Q: A tryptophan sits on a helix of the target, Rho GTPase-activating protein gacR from Dictyostelium discoideum. What suits a nanobody at the site around it?

The target sequence is: MALSTITEREKSDIPMIIDKSIQFLLLEENITQEGIFRVSPNQKQLTDLKNNVNAGYITTLDGIDDAHLISSFVKAFLREMPIPLFTFDLYHSLVDCVINEEKYDCDKIKISNAIVLVLQKLPKPNFLLAKSLISLLWKISTKSSQNKMTTSNLAVTVAPNVLYPKLLDIRSLTNANATIEFIISNFNNIF

The starting nanobody is: EVQLVESGGGVVQPGGSLRLSCAASGFTFSRYWMSWVRQAPGKGPEWVSMIDAKGSETFYADSVKGRFTISRDNSKNTLYLQMNSLRPEDTALYYCATDYYMIGWTKSSSQGTLVTVSS

Computed backbone of the complex, before any changes:
């Protein structure tokens, strides 16, 4: 189901279950958890959670304290959207800002400003979800001494779920990782 | 239910100091990061400063580094901004924000506190 269809149905800016998932993960005990977004949960528990959310049996996260389960659910939700979070249409524009940094004199502020202009073309639900997700990932990365998750580590596990072209190749993954790493590292300049 | 009440604004001369406070209620304050944001007349919101949940790390916009200090007292559910060496360009409505946020459900109840820096 398209992101805009969910947000219109719920009369919300982003899907309520994803908003609640990000709020849970923002808790201090969760952002400091070792391997957050990298450690796999029990696969049956993840499958059950996805099925119960899709069937409408679960609309809250009450009684779920497992940060690895919830972070994996967020990734699965993003991966399973019919159009990726950053959309197919903007894939090359976003990647080009980061990969062709010499166009911007290798200046992180100029690159960030170029990314801002591209992100303005996102549908409103995509932009708001991206802002919330990247904010969370940036905050996790500020605690890397405890949780062992640098911006690079977070990009490797998250980028494949949010930034990819219609026709994948091996460079697509490397380019997406570099682009998402830059966006996380420069969150305060971009959002 | 989430309430953020700012205070401590006022009129000061350039070079002066003010200390802003933000009293928080309706959520578990100590579990969330807090921020200060300001909005000058006729301009959009500008992020000023951010502090993690435990108060162990602080972050500042370049325009205020070295002049402003963010802090929090989790036992009093209160956020602070110490503003020193104030300049006319610091004139703005200052309000606090929390990572506790429900998209589309809760507006900040914050009204802000006005800081005016003028001769």

A: Every structure and outcome here is computed from modelled complexes, with nothing measured. Numbering runs sequentially along each chain, without an antibody scheme. Each mutant is compared with the reference, the best design so far.

Q: The binder's Ala53 rests against the target's Glu28. What does p.Ala53His do?

A: Predicted binding is about the same, so the reference stays. His53 keeps that contact and hydrogen-bonds to the backbone of target Leu26 and Glu28. Elsewhere, binder Tyr32 and Tyr100 reach Gln23 and Lys54 forms a salt bridge with Glu28, but Trp33 loses target Ile31. Gains and costs may cancel.

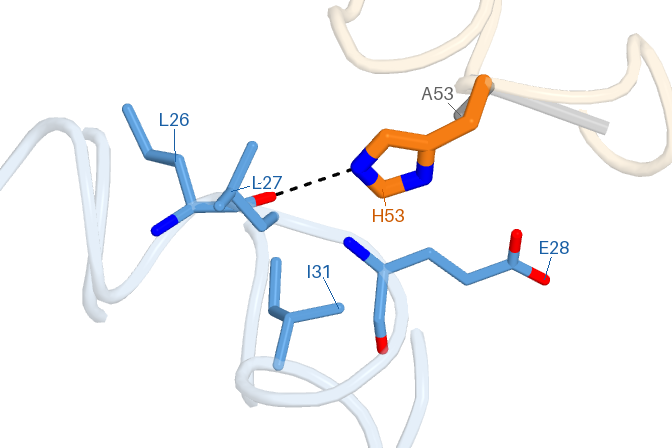
Change p.Ala53His near target Leu26, Glu28 and Ile31, with the old side chain gray, the new one orange and target residues blue. The close-ups each come from a single predicted structure, whose polar contacts are dashed; the text follows the consensus of the predictions, so the two can differ.

Q: And p.Ala53Arg, at the same spot beside Glu28?

A: This mutant is expected to be a far weaker binder. It has no reliable modelled placement, so contacts cannot explain why. Arginine may be too long here, despite its complementary charge.

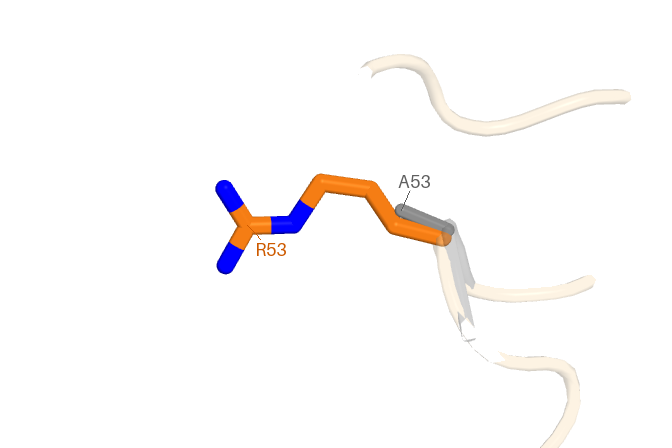
Change p.Ala53Arg, with the old binder overlaid on the new pose and no target residue close enough to draw.

Q: What about p.Ala53Ser?

A: That is expected to help, and it becomes the reference. Ser53 only grazes Glu28, so the contacts offer little explanation. A small polar group may suit this acidic neighborhood.

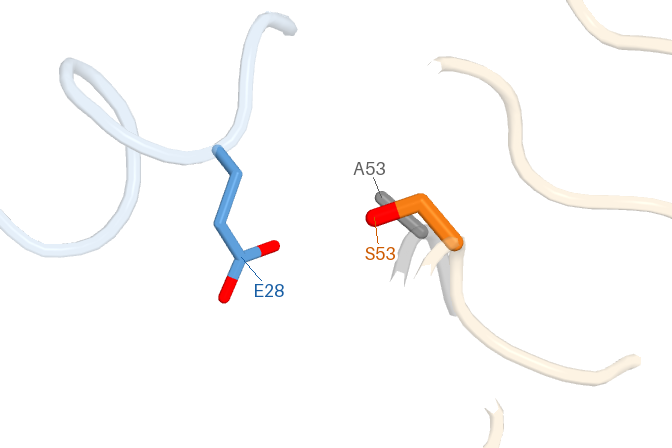
Change p.Ala53Ser beside target Glu28.

Q: Binder Phe59 lies against target Trp138 and Thr142. How does p.Phe59Glu fare?

A: It is predicted to bind far worse, and no convincing complex emerges. A charged carboxylate is probably a poor substitute for a nonpolar ring against tryptophan.

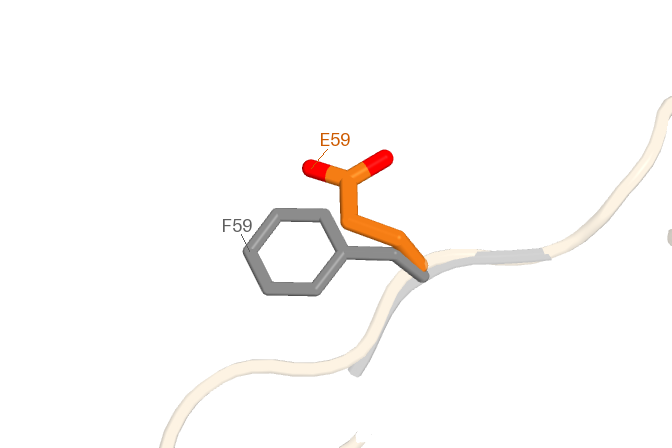
Change p.Phe59Glu, with the old binder overlaid on the new pose and no target residue within drawing range.

Q: In the reference, binder Trp33 touches target Ile31 and Lys139. What happens with p.Trp33Tyr?

A: The change is expected to hurt greatly, leaving the binder's placement uncertain. Tyrosine is aromatic, but its single ring may not cover the surface that tryptophan does.

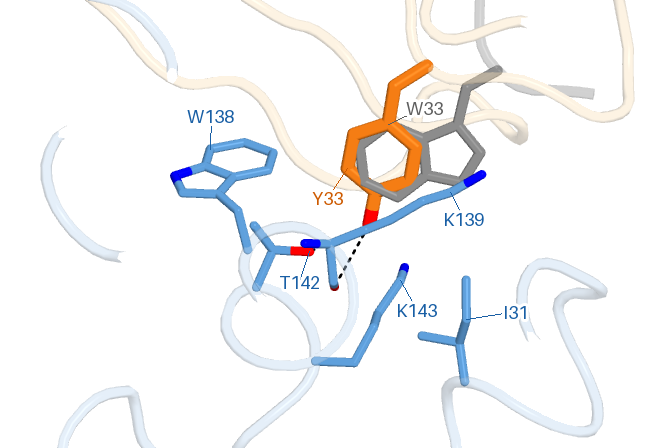
Change p.Trp33Tyr among target Ile31, Trp138 and Lys139.

Q: And p.Trp33Phe, facing those same residues?

A: Predicted binding is again far worse, with no dependable pose. Phenylalanine has no hydroxyl, so that group alone is unlikely to explain the tyrosine result.

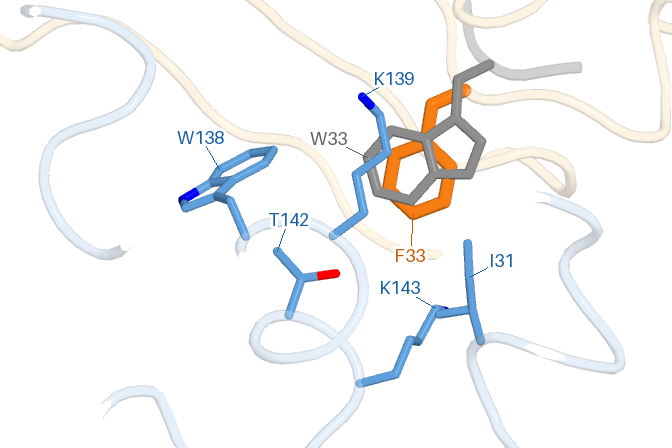
Change p.Trp33Phe among target Ile31, Trp138 and Lys139.

Q: Binder Asp99 forms a salt bridge with target Lys139. What does p.Asp99His do?

A: A much weaker binder is expected, and its contacts cannot be trusted. Histidine lacks the negative charge, so losing the pairing with lysine is the likely cost.

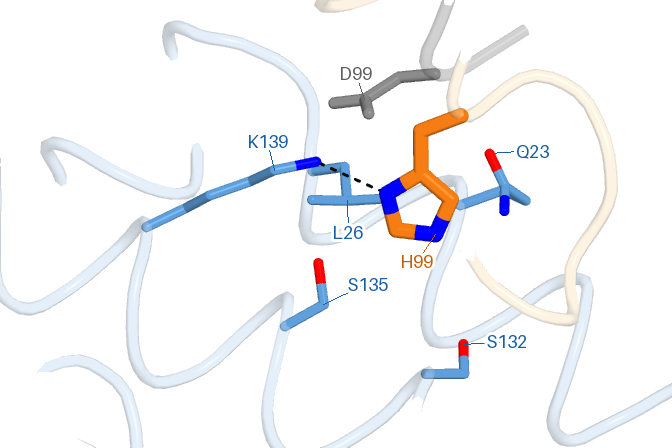
Change p.Asp99His near target Leu26, Ser135 and Lys139.

Q: Back at the binder's contact with Ile31 and Lys139, how about p.Trp33Met?

A: It is predicted to bind far worse, without settling into a credible pose. Together with the aromatic replacements, this suggests that hydrophobicity is insufficient and tryptophan's broad shape matters.

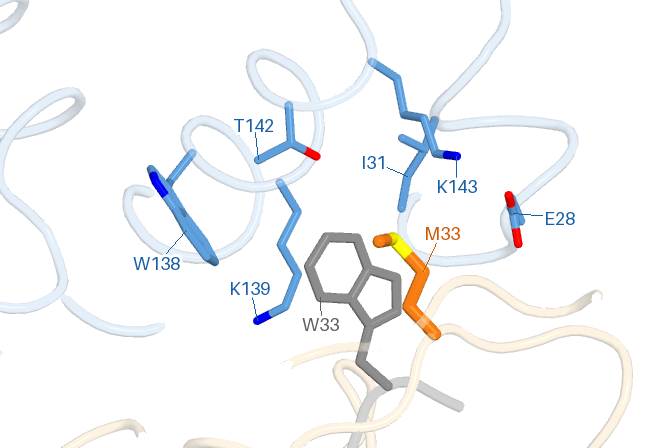
Change p.Trp33Met near target Ile31, Lys139 and Thr142.

Q: Binder Met50 touches target Trp138, and binder Ile103 touches target Leu128. What comes of p.Met50Trp/p.Ile103Leu?

A: This mutant is predicted to bind better, and both changes join Ser53 in the reference. Trp50 lies against Trp138 and Lys139 and hydrogen-bonds to target Asn188. Leu103 meets target Asp19 and Gln23, while Asp99 gains packing against Lys139. The indole plausibly adds both surface and a hydrogen-bond donor, but neither change can be credited alone.

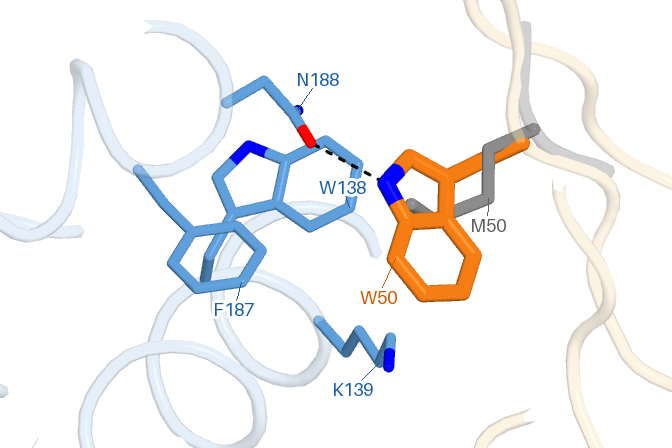
Change p.Met50Trp beside target Trp138, Lys139 and Asn188.

Q: Binder Asp52 has a salt bridge to target Lys143 but sits near the like charge of Glu28. What about p.Asp52Met?

A: It is expected to hurt badly, and the modelled arrangement is unreliable. Losing the salt bridge probably outweighs any relief from repulsion, though the longer side chain could also fit poorly.

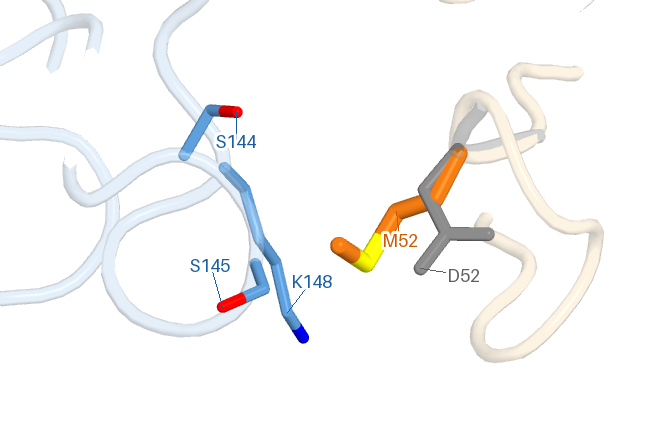
Change p.Asp52Met near target Ser144, Ser145 and Lys148, with the old binder overlaid on the new pose.

Q: Binder Trp50 contacts Trp138, Lys139 and Asn188, while Ser53 brushes Glu28. How does p.Trp50Met/p.Ser53Met compare?

A: It is expected to be a far weaker binder, with no clear docking position. Earlier references accommodate Met50, which casts suspicion on a long side chain at 53, as with arginine. Still, the two effects are not separated.

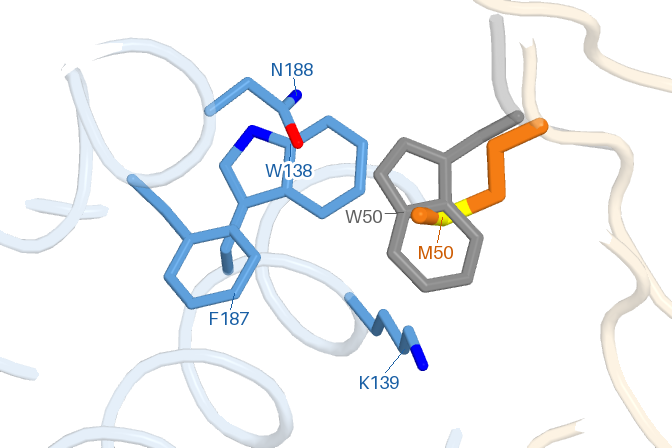
Change p.Trp50Met beside target Trp138, Lys139 and Asn188.

Q: Binder Met102 hydrogen-bonds through its backbone to target Ser132. What follows from p.Met102Ser?

A: A stronger binder is expected, and this becomes the reference. Ser102 hydrogen-bonds to both Asp19 and Ser132, and neighboring Leu103 gains contact with target Asp13 and Leu128. A small hydroxyl side chain seems to suit this polar spot and may let the loop settle.

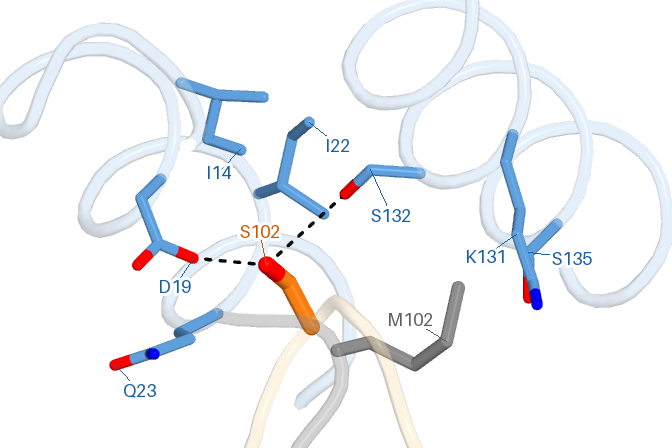
Change p.Met102Ser near target Asp19, Ile22 and Ser132.

Q: Binder Phe59 still rests on Trp138 and Thr142. What does p.Phe59Leu do?

A: The mutant is predicted to bind much worse and lacks a trustworthy pose. Since nonpolar leucine fares like glutamate, the position probably needs the flat ring's shape and reach.

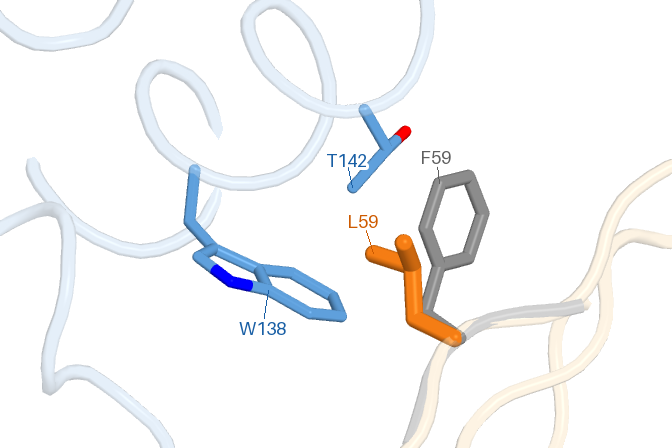
Change p.Phe59Leu near target Trp138 and Thr142, with the old binder overlaid on the new pose.

Q: Binder Ser56 just reaches target Lys143, and Ser102 bonds to Asp19 and Ser132. What about p.Ser56Gln/p.Ser102Arg?

A: The pair is expected to hurt, so the reference stays. Gln56 makes no lasting contact. Arg102 forms a salt bridge with Asp19, hydrogen-bonds to its backbone and to Ser132, and leans on target Ile22 and Leu26. Binder Ser53 gains a hydrogen bond to Glu28, and binder Glu57 a salt bridge to Lys143.

However, Leu103 loses Asp13 and Leu128, Lys54 loses its packing against Glu28, and Asp52 nears that same negative charge. Arginine's bulk may displace its neighbor, but either change could be responsible.

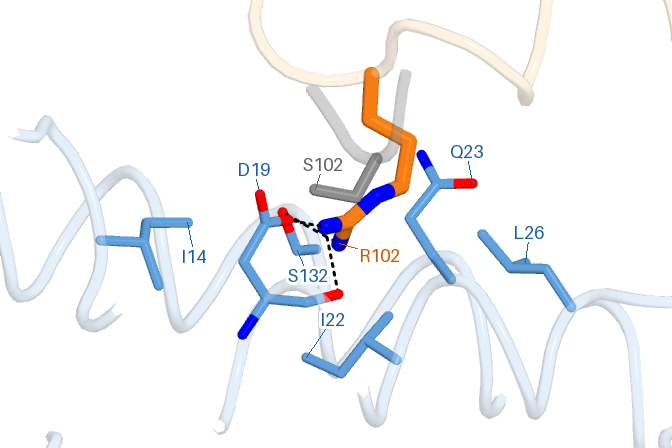
Change p.Ser102Arg near target Asp19, Ile22, Leu26 and Ser132.

Q: Which design comes out best overall?

A: The one carrying p.Met50Trp/p.Ala53Ser/p.Met102Ser/p.Ile103Leu. It is predicted to bind far better than the start, with moderate confidence in its modelled interface.

Its sequence is: EVQLVESGGGVVQPGGSLRLSCAASGFTFSRYWMSWVRQAPGKGPEWVSWIDSKGSETFYADSVKGRFTISRDNSKNTLYLQMNSLRPEDTALYYCATDYYSLGWTKSSSQGTLVTVSS

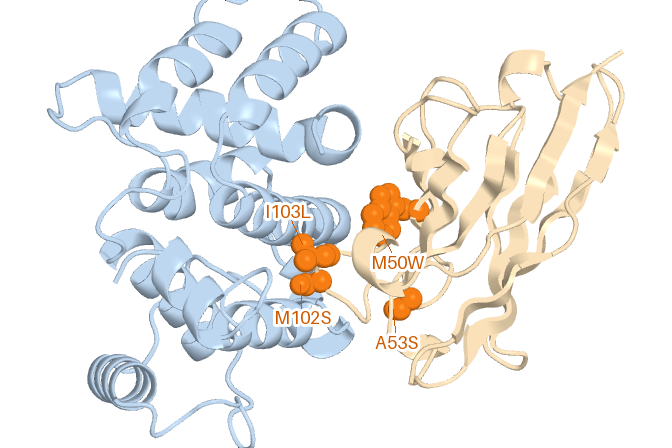
The whole final complex, with the target pale blue, the binder pale orange and side chains that differ from the start as orange spheres.

Q: So what does this target want from a binder?

A: The predictions favor broad aromatic side chains around target Trp138, Lys139 and Thr142. The binder supplies Trp33 and Phe59, plus Trp50, whose gain comes jointly with Leu103. They also favor acidic Asp52 and Asp99 opposite target Lys143 and Lys139. Small polar serines suit position 53 beside Glu28 and position 102 by Asp19 and Ser132, with Leu103 resting on Asp13 and Leu128.

They argue against shrinking the aromatics at 33 and 59, removing either acid, or placing long side chains at 53 and probably 102. Extra hydrogen bonds and salt bridges do not guarantee better predicted binding when existing packing is lost.